How can a small protein hold on to a surface that mixes oily side chains, backbone hydrogen-bonding groups and charges of both signs? That is the problem posed by this site on a glycosyltransferase family 2 protein from Helicobacter, where largely hydrophobic strands lie among more polar helices and loops. A partner has to cover nonpolar surface without stranding polar groups away from water. All structures and binding effects described here are computed predictions, not measurements.

Target sequence: MKNATFVDSNIANNRVGIIIPIYNAEKYLEKCLDSVVNQTHTNLEILLIDDGSTDNSCQIAKEYAANDERITLILKDNAGQSSARNIGIDYFNQEYQFIPTNKEIEKLHLFKIKNLNNTKILTTKKLLAIPKIDYLIFLDSDDSWDLDCLKKCVTAMNNKNIDIVW

Starting minibinder, 66 residues: MSEEEKEYFGIFPEEDEDVPFYWIEIEGKLIPLIFDIKDKKLSKEKVNKYLEESEKINKEFKKENQ

Predicted starting complex, target first:
């Protein structure tokens, strides 16, 4: 009998953080998010950053966050894709101090970030603590991944003998 | 270099630079830019630099495969 679960659990312990900036992406966002939540590598910390969308994007993002505890949603005023990415980088760099509000929006607990105006964090978790991640990846809200994409990435990063061709 | 070997396109960090590896698999799909951040903090400046380079590569790849 194989010990496949032992080998798989070693790779499965690698936590992948994913930053997905969102702005007026209602036409693409469901396909994008489906490709992430259905990854064969399941140890994910998914950070959605809504950059002040005016279409149905924010509602779509809230629905996914309410149904998957791995998803955290940040709502902010529009300031461009780079601004959204930078908030995500600071989030995973542990730069923020979170303030619980004891309020809920659509089954999501609401937090604020100390000294960061007009920014809201929505999560199913009552206690917001950012887990340490091993890898960070960015995904544009108009793209999607094959279901084994992240498993391949994590396997490659743990195997330093992969050939590189320029 | 065998044509049967996997082709990966990557950004080689400078010898002393603590940057993640970037991988591109040429099978009609791109592997995303991945940052190894075990026990590290990321420089926003370096991350944005690599993301800009990746976006150029992704645009060229999508244009050729349309």
């Amino acid at each position: 009998m194989k010990n496949a679960t032992f080998v798989d659990s070693n790779i499965a312990n690698n936590r992948v953080g994913i930053i997905i900036p969102i702005y007026n992406a209602e036409k693409y966002l469901e396909k994008c998010l489906d490709s992430v939540v259905n990854q064969t590598h399941t140890n994910l910390e998914i950070l959605l950053i809504d950059d002040g969308s005016t279409d149905n994007s924010c509602q779509i993002a809230k629905e996914y966050a309410a149904n998957d505890e791995r998803i955290t949603l940040i709502l902010k005023d529009n300031a461009g894709q780079s601004s959204a990415r930078n908030i995500g980088i600071d989030y995973f760099n542990q730069e923020y101090q979170f303030i619980p509000t004891n309020k809920e929006i659509e089954k999501l607990h609401l937090f604020k970030i100390k000294n960061l105006n007009n920014t809201k964090i929505l999560t199913t978790k009552k206690l917001l603590a950012i887990p340490k991640i091993d890898y960070l990846i960015f995904l544009d809200s108009d793209d999607s991944w094959d279901l084994d994409c992240l498993k391949k990435c994590v396997t490659a990063m743990n195997n330093k003998n992969i050939d590189i061709v320029w | 270099m065998s044509e049967e070997e996997k082709e990966y396109f990557g950004i080689f960090p400078e010898e002393d630079e603590d940057v993640p590896f970037y991988w591109i698999e040429i099978e009609g799909k791109l592997i995303p830019l991945i940052f190894d951040i075990k026990d590290k903090k990321l420089s926003k400046e370096k991350v944005n630099k690599y993301l800009e380079e990746s976006e150029k590569i992704n645009k060229e790849f999508k244009k050729e495969n349309q």

## Variant 1: L33K/K62Q

Q: Binder Leu33, on the third strand, only grazes target Leu136, Ile137 and Phe138, while Lys62, on the binder's helix, has no lasting contact. What does L33K/K62Q do?

A: Computed binding goes down, so the start remains the running best. Lys33 still grazes target Leu136 and Ile137, Gln62 stays free, and binder Tyr8 and Phe12 lose their packing on target Ile162 and Ile164. A charge beside hydrophobic residues may be the cost, though the two mutations are not separated.

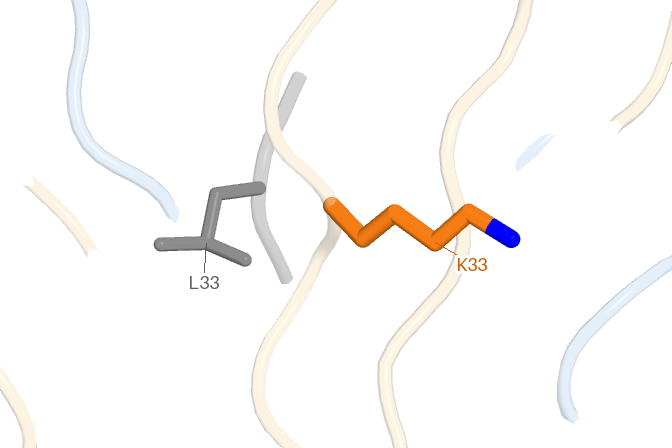
L33K, with the old side chain gray and the new one orange; target residues, blue in other close-ups, are too distant to be drawn. These views use one predicted model apiece and draw its polar contacts as dashes; a bond that most other predictions lack is treated as absent in the text.

## Variant 2: I34K

Q: Next along that strand, Ile34 rests against target Tyr135, Ile137, Cys153 and Met157. How does I34K fare?

A: It is inferior by the score and is dropped. The variant cannot be placed on the target with confidence, so its contacts are unknown. This largely nonpolar patch probably offers nothing to repay burying a charge.

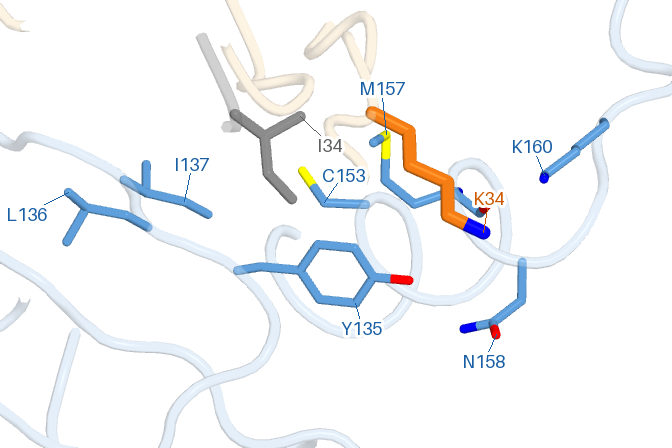
I34K, overlaid on the earlier pose, with target Tyr135, Ile137, Cys153 and Met157.

## Variant 3: N48L/L51Y

Q: On the binder's helix, Asn48 hydrogen-bonds to target Asn86, and Leu51 lies against target Arg85 and Phe138. What follows from N48L/L51Y?

A: Predicted affinity falls, and neither mutation is kept. Tyr51 retains the packing and adds hydrogen bonds to target Arg85 and Asp140, but Leu48 only brushes Arg85 and Asn86. Losing the asparagine's hydrogen bond, or fitting in the larger ring, may outweigh the new bonds.

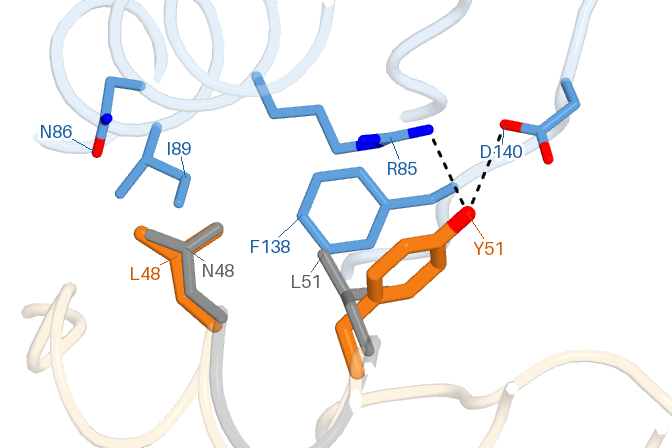
N48L/L51Y with target Arg85, Asn86, Ile89, Phe138 and Asp140.

## Variant 4: I26V

Q: Ile26, on the binder's second strand, has no regular partner on the target. Does trimming a carbon with I26V matter?

A: Computed binding is about unchanged, so Ile26 stays. Val26 just reaches target Lys152, and binder Lys6 meets target Val165. Position 26 seems peripheral in this pose.

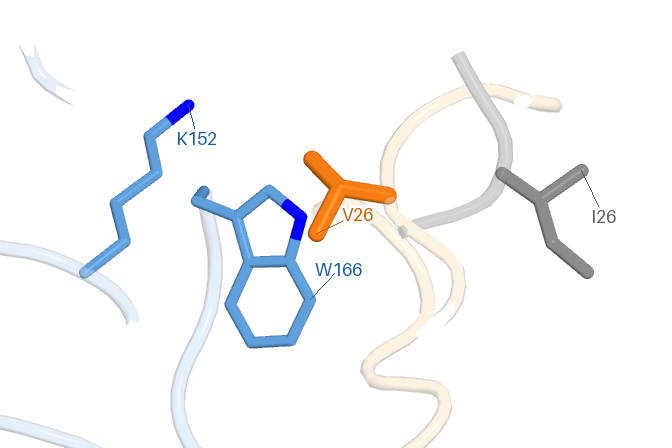
I26V with target Lys152 and Trp166, the old binder overlaid on the new pose.

## Variant 5: L33V

Q: Binder Leu33 skims target Leu136, Ile137 and Phe138. What happens with L33V alone?

A: The variant scores about level with the running best and is set aside. Val33 lightly touches target Leu136 and Ile137. Valine suits strands, but with so little contact there is apparently little to gain or lose.

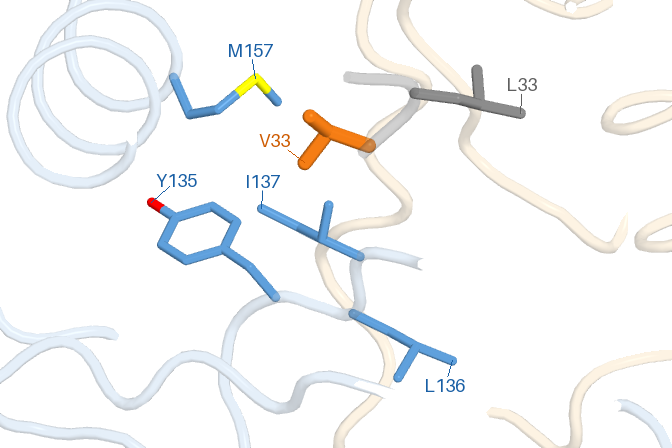
L33V with target Tyr135, Leu136, Ile137 and Met157.

## Variant 6: F9Y

Q: Phe9, on the binder's first strand, leans on target Trp166. What does the added hydroxyl of F9Y bring?

A: Predicted affinity hardly moves, and Phe9 remains. Tyr9 sits against target Ala156 instead. Binder Ile24 gains target Met157, while binder Tyr8 and Phe12 lose packing, so the changes may cancel.

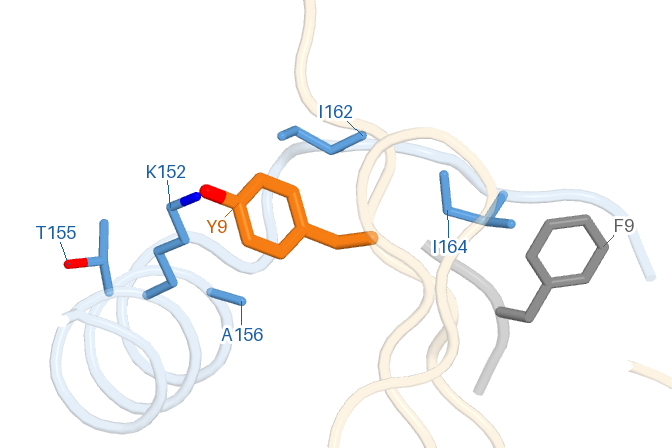
F9Y with target Lys152, Ala156, Ile162 and Ile164, the old binder overlaid on the new pose.

## Variant 7: Y8W/W23F

Q: Binder Tyr8, in a loop, contacts target Ile162 and pairs its backbone with target Val165. Trp23, on the binder's second strand, grazes Ile162. Where does Y8W/W23F land?

A: It is about equal by the score and is not adopted. Trp8 lies against target Lys160 in place of the old partners, and Phe23 has no lasting contact. This suggests that the original contacts are replaceable.

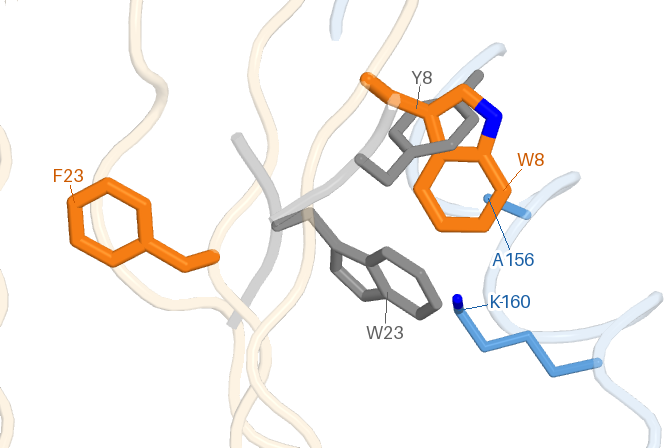
Y8W/W23F with target Ala156 and Lys160, the old binder overlaid on the new pose.

## Variant 8: F35K

Q: Binder Phe35, on the third strand, covers target Leu136 and Phe138 and shares a backbone hydrogen bond with Leu136. What is the effect of F35K?

A: Computed binding goes up, making this the running best. The pose shifts, and Lys35 lies along target Tyr135, despite the like charge of target Lys160 nearby. Binder Ile24 and Ile31 gain target Met157 and Ile137 respectively, and binder Glu27 forms a salt bridge with target Lys152.

Binder Ile34 leaves target Tyr135, Ile137 and Met157 and takes over the backbone bond to Leu136. The strand appears to slide by one residue, so the benefit probably comes from the whole rearrangement.

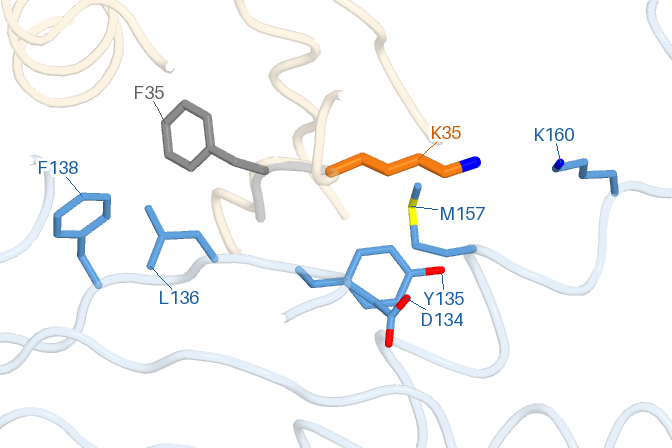
F35K with target Tyr135, Leu136, Phe138 and Lys160.

## Variant 9: Y8I

Q: In the shifted pose, binder Tyr8 has no persistent contact. How does Y8I compare?

A: Predicted affinity holds roughly steady, and Tyr8 is retained. Ile8 touches target Ala156 and Ile162 and pairs its backbone with target Val165. These added contacts do not explain the flat result.

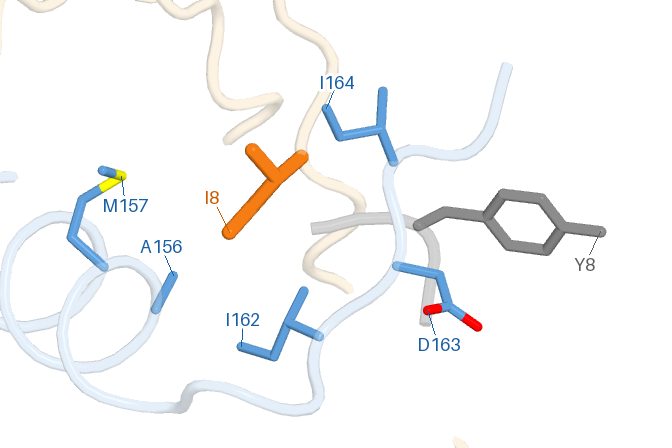
Y8I with target Ala156, Met157 and Ile162, the old binder overlaid on the new pose.

## Variant 10: I34L

Q: Binder Ile34 now holds target Leu136 through both backbone and side chain. What comes of swapping in its isomer with I34L?

A: The variant scores below the running best and is discarded. Leu34 keeps both interactions, but binder Ile24 loses target Cys153, and binder Ile26 and Glu27 lose target Lys152, with Glu27 turning to target Asp146. Isoleucine branches nearer the backbone, which may help position the strand and its neighbours.

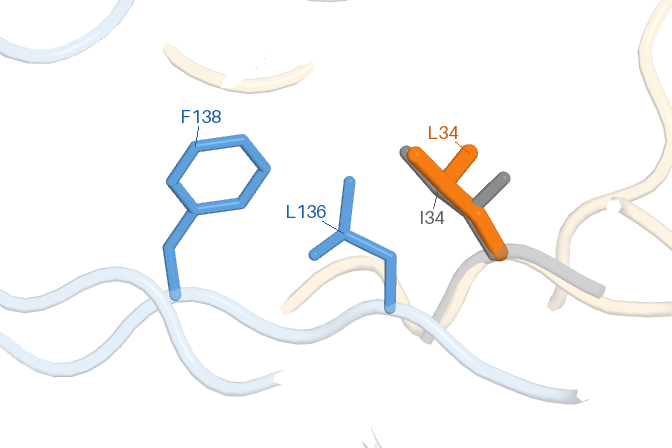
I34L with target Leu136 and Phe138.

## Variant 11: I11S/E27D

Q: Ile11, on the binder's first strand, rests on target Trp166. Glu27, in a binder loop, pairs with target Lys152 near the like-charged target Asp146. What does I11S/E27D change?

A: Computed binding stays much the same, and the pair is left behind. Ser11 loses the contact, while Asp27 keeps both charge interactions. Gains elsewhere, including binder Phe9 against target Met157, may compensate.

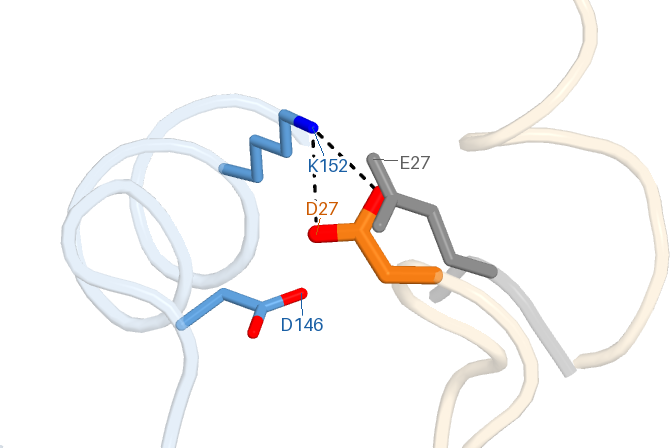
E27D with target Asp146 and Lys152.

## Variant 12: L33V/D36I

Q: Binder Leu33 now meets target Tyr135 and Met157. Asp36, in the following loop, touches target Asp134 and bonds to its backbone. How does L33V/D36I turn out?

A: Predicted affinity rises, and both mutations join the running best. Val33 adds target Ile137 and Cys153 to its partners. Ile36 keeps the hold on Asp134 and adds target Ile133 and Tyr135.

Broader hydrophobic contact and removal of an acid beside an acid are plausible reasons. L33V was neutral only in a different pose, so neither mutation can take sole credit.

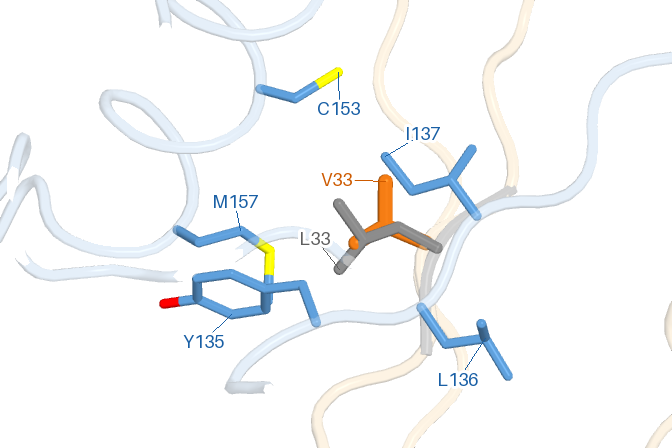
L33V with target Tyr135, Ile137, Cys153 and Met157.

## Variant 13: G10V/E55N

Q: Gly10, on the binder's first strand, brushes target Ile164. Glu55, on its helix, forms a salt bridge with target Arg85 but sits near target Asp140. What results from G10V/E55N?

A: It roughly ties by the score and is not carried forward. Val10 only skims target Asp163 and Val165, and Asn55 has no stable contact. Removing an attraction and a repulsion together may leave little net change.

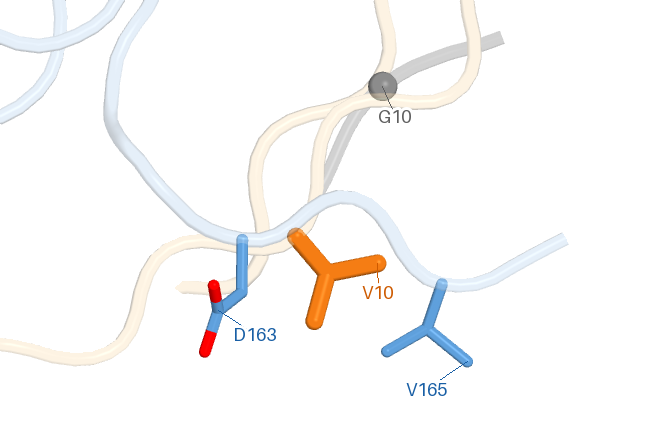
G10V with target Asp163 and Val165, the old binder overlaid on the new pose.

## Variant 14: K6Y/L42G

Q: In the binder's loops, Lys6 sits near the like-charged target Lys152, while Leu42 contacts target Ile89 and makes a backbone hydrogen bond to target Asn93. What does K6Y/L42G do?

A: Computed binding goes down sharply, and the running best stands. Neither new residue holds a contact. Binder Ile34 also loses its packing on target Leu136, and binder Ile36 lets go of target Asp134. A flexible glycine may loosen the loop and the adjoining strand, although K6Y could contribute.

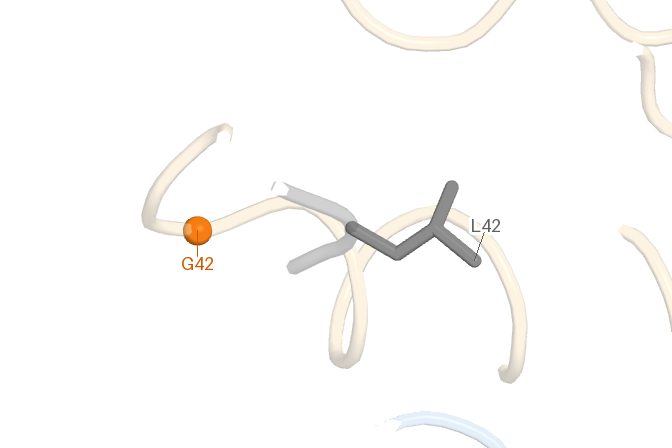
L42G, the old binder overlaid on the new pose, with no target residue near enough to draw.

## Variant 15: G10V/E14Y

Q: Binder Gly10 still brushes target Ile164, and Glu14, in a binder loop, has no regular partner. What about G10V/E14Y?

A: This pair is superior by the score and becomes the running best. Val10 settles against target Ala156 and Ile162, while Tyr14 makes no lasting contact. The new packing may help, but G10V gave neither that packing nor a net gain alongside E55N. Tyr14 may act indirectly, or keeping binder Glu55 may matter.

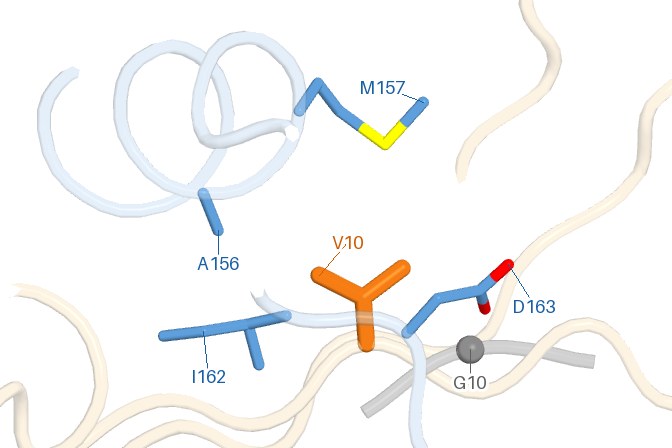
G10V with target Ala156, Met157, Ile162 and Asp163, the old binder overlaid on the new pose.

## Variant 16: L51S

Q: Leu51, on the binder's helix, lies against target Arg85 and Phe138. How does L51S fare?

A: Predicted affinity falls, so Leu51 stays. Ser51 scarcely reaches Phe138 and no longer meets Arg85. A small polar side chain probably leaves uncovered the nonpolar surface that leucine buries.

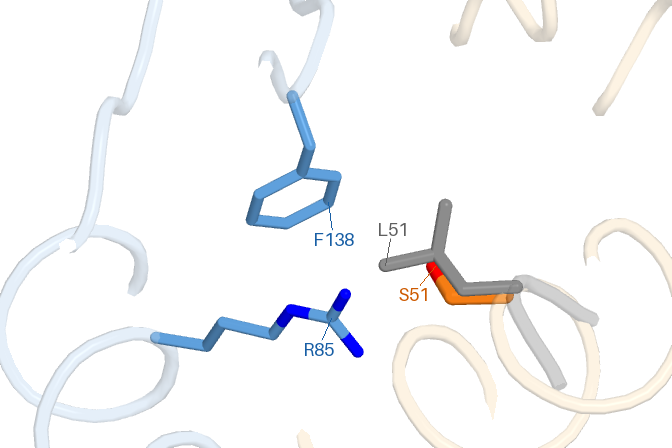
L51S with target Arg85 and Phe138.

## What the predictions favor

The overall best is variant 15, which carries G10V/E14Y/L33V/F35K/D36I. It scores far above the start, and its interface is predicted with confidence.

Final sequence: MSEEEKEYFVIFPYEDEDVPFYWIEIEGKLIPVIKIIKDKKLSKEKVNKYLEESEKINKEFKKENQ

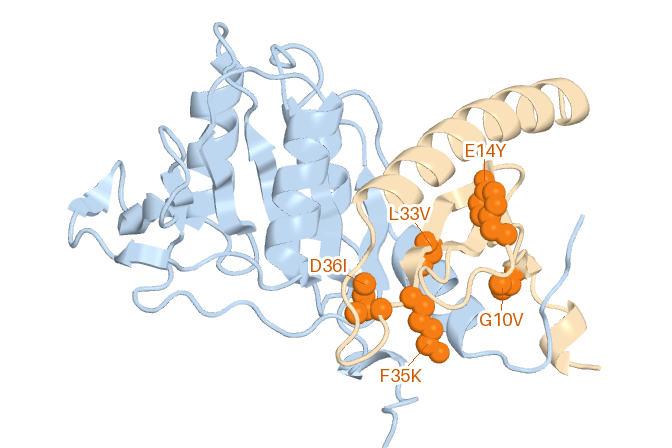
The final complex, with the target pale blue, the binder pale orange and side chains that differ from the start as orange spheres.

The predictions favor a binder that pairs its backbone with target Leu136 and Asp134, here through Ile34 and Ile36, and surrounds that pairing with branched hydrophobic side chains. Binder Val33 covers target Tyr135, Ile137 and Cys153, while binder Val10, Ile24 and Ile31 extend the cover along the target helix from Cys149 to Met157. Lysine is preferred to phenylalanine at binder position 35, apparently through the pose it brings.

On the binder's helix, the favored arrangement keeps leucine at 51 against target Arg85 and Phe138, and Asn48 bonded to target Asn86. Salt bridges join binder Glu27, Lys41, Lys44 and Glu55 to target Lys152, Glu95, Asp90 and Arg85 respectively, though none is tested alone.

The predictions argue against lysine or leucine at binder position 34 and serine at 51. They also disfavor the pairs L33K/K62Q, N48L/L51Y and especially K6Y/L42G. Each preference belongs to the pose in which it was computed, since a shift of one residue gives a side chain different neighbours.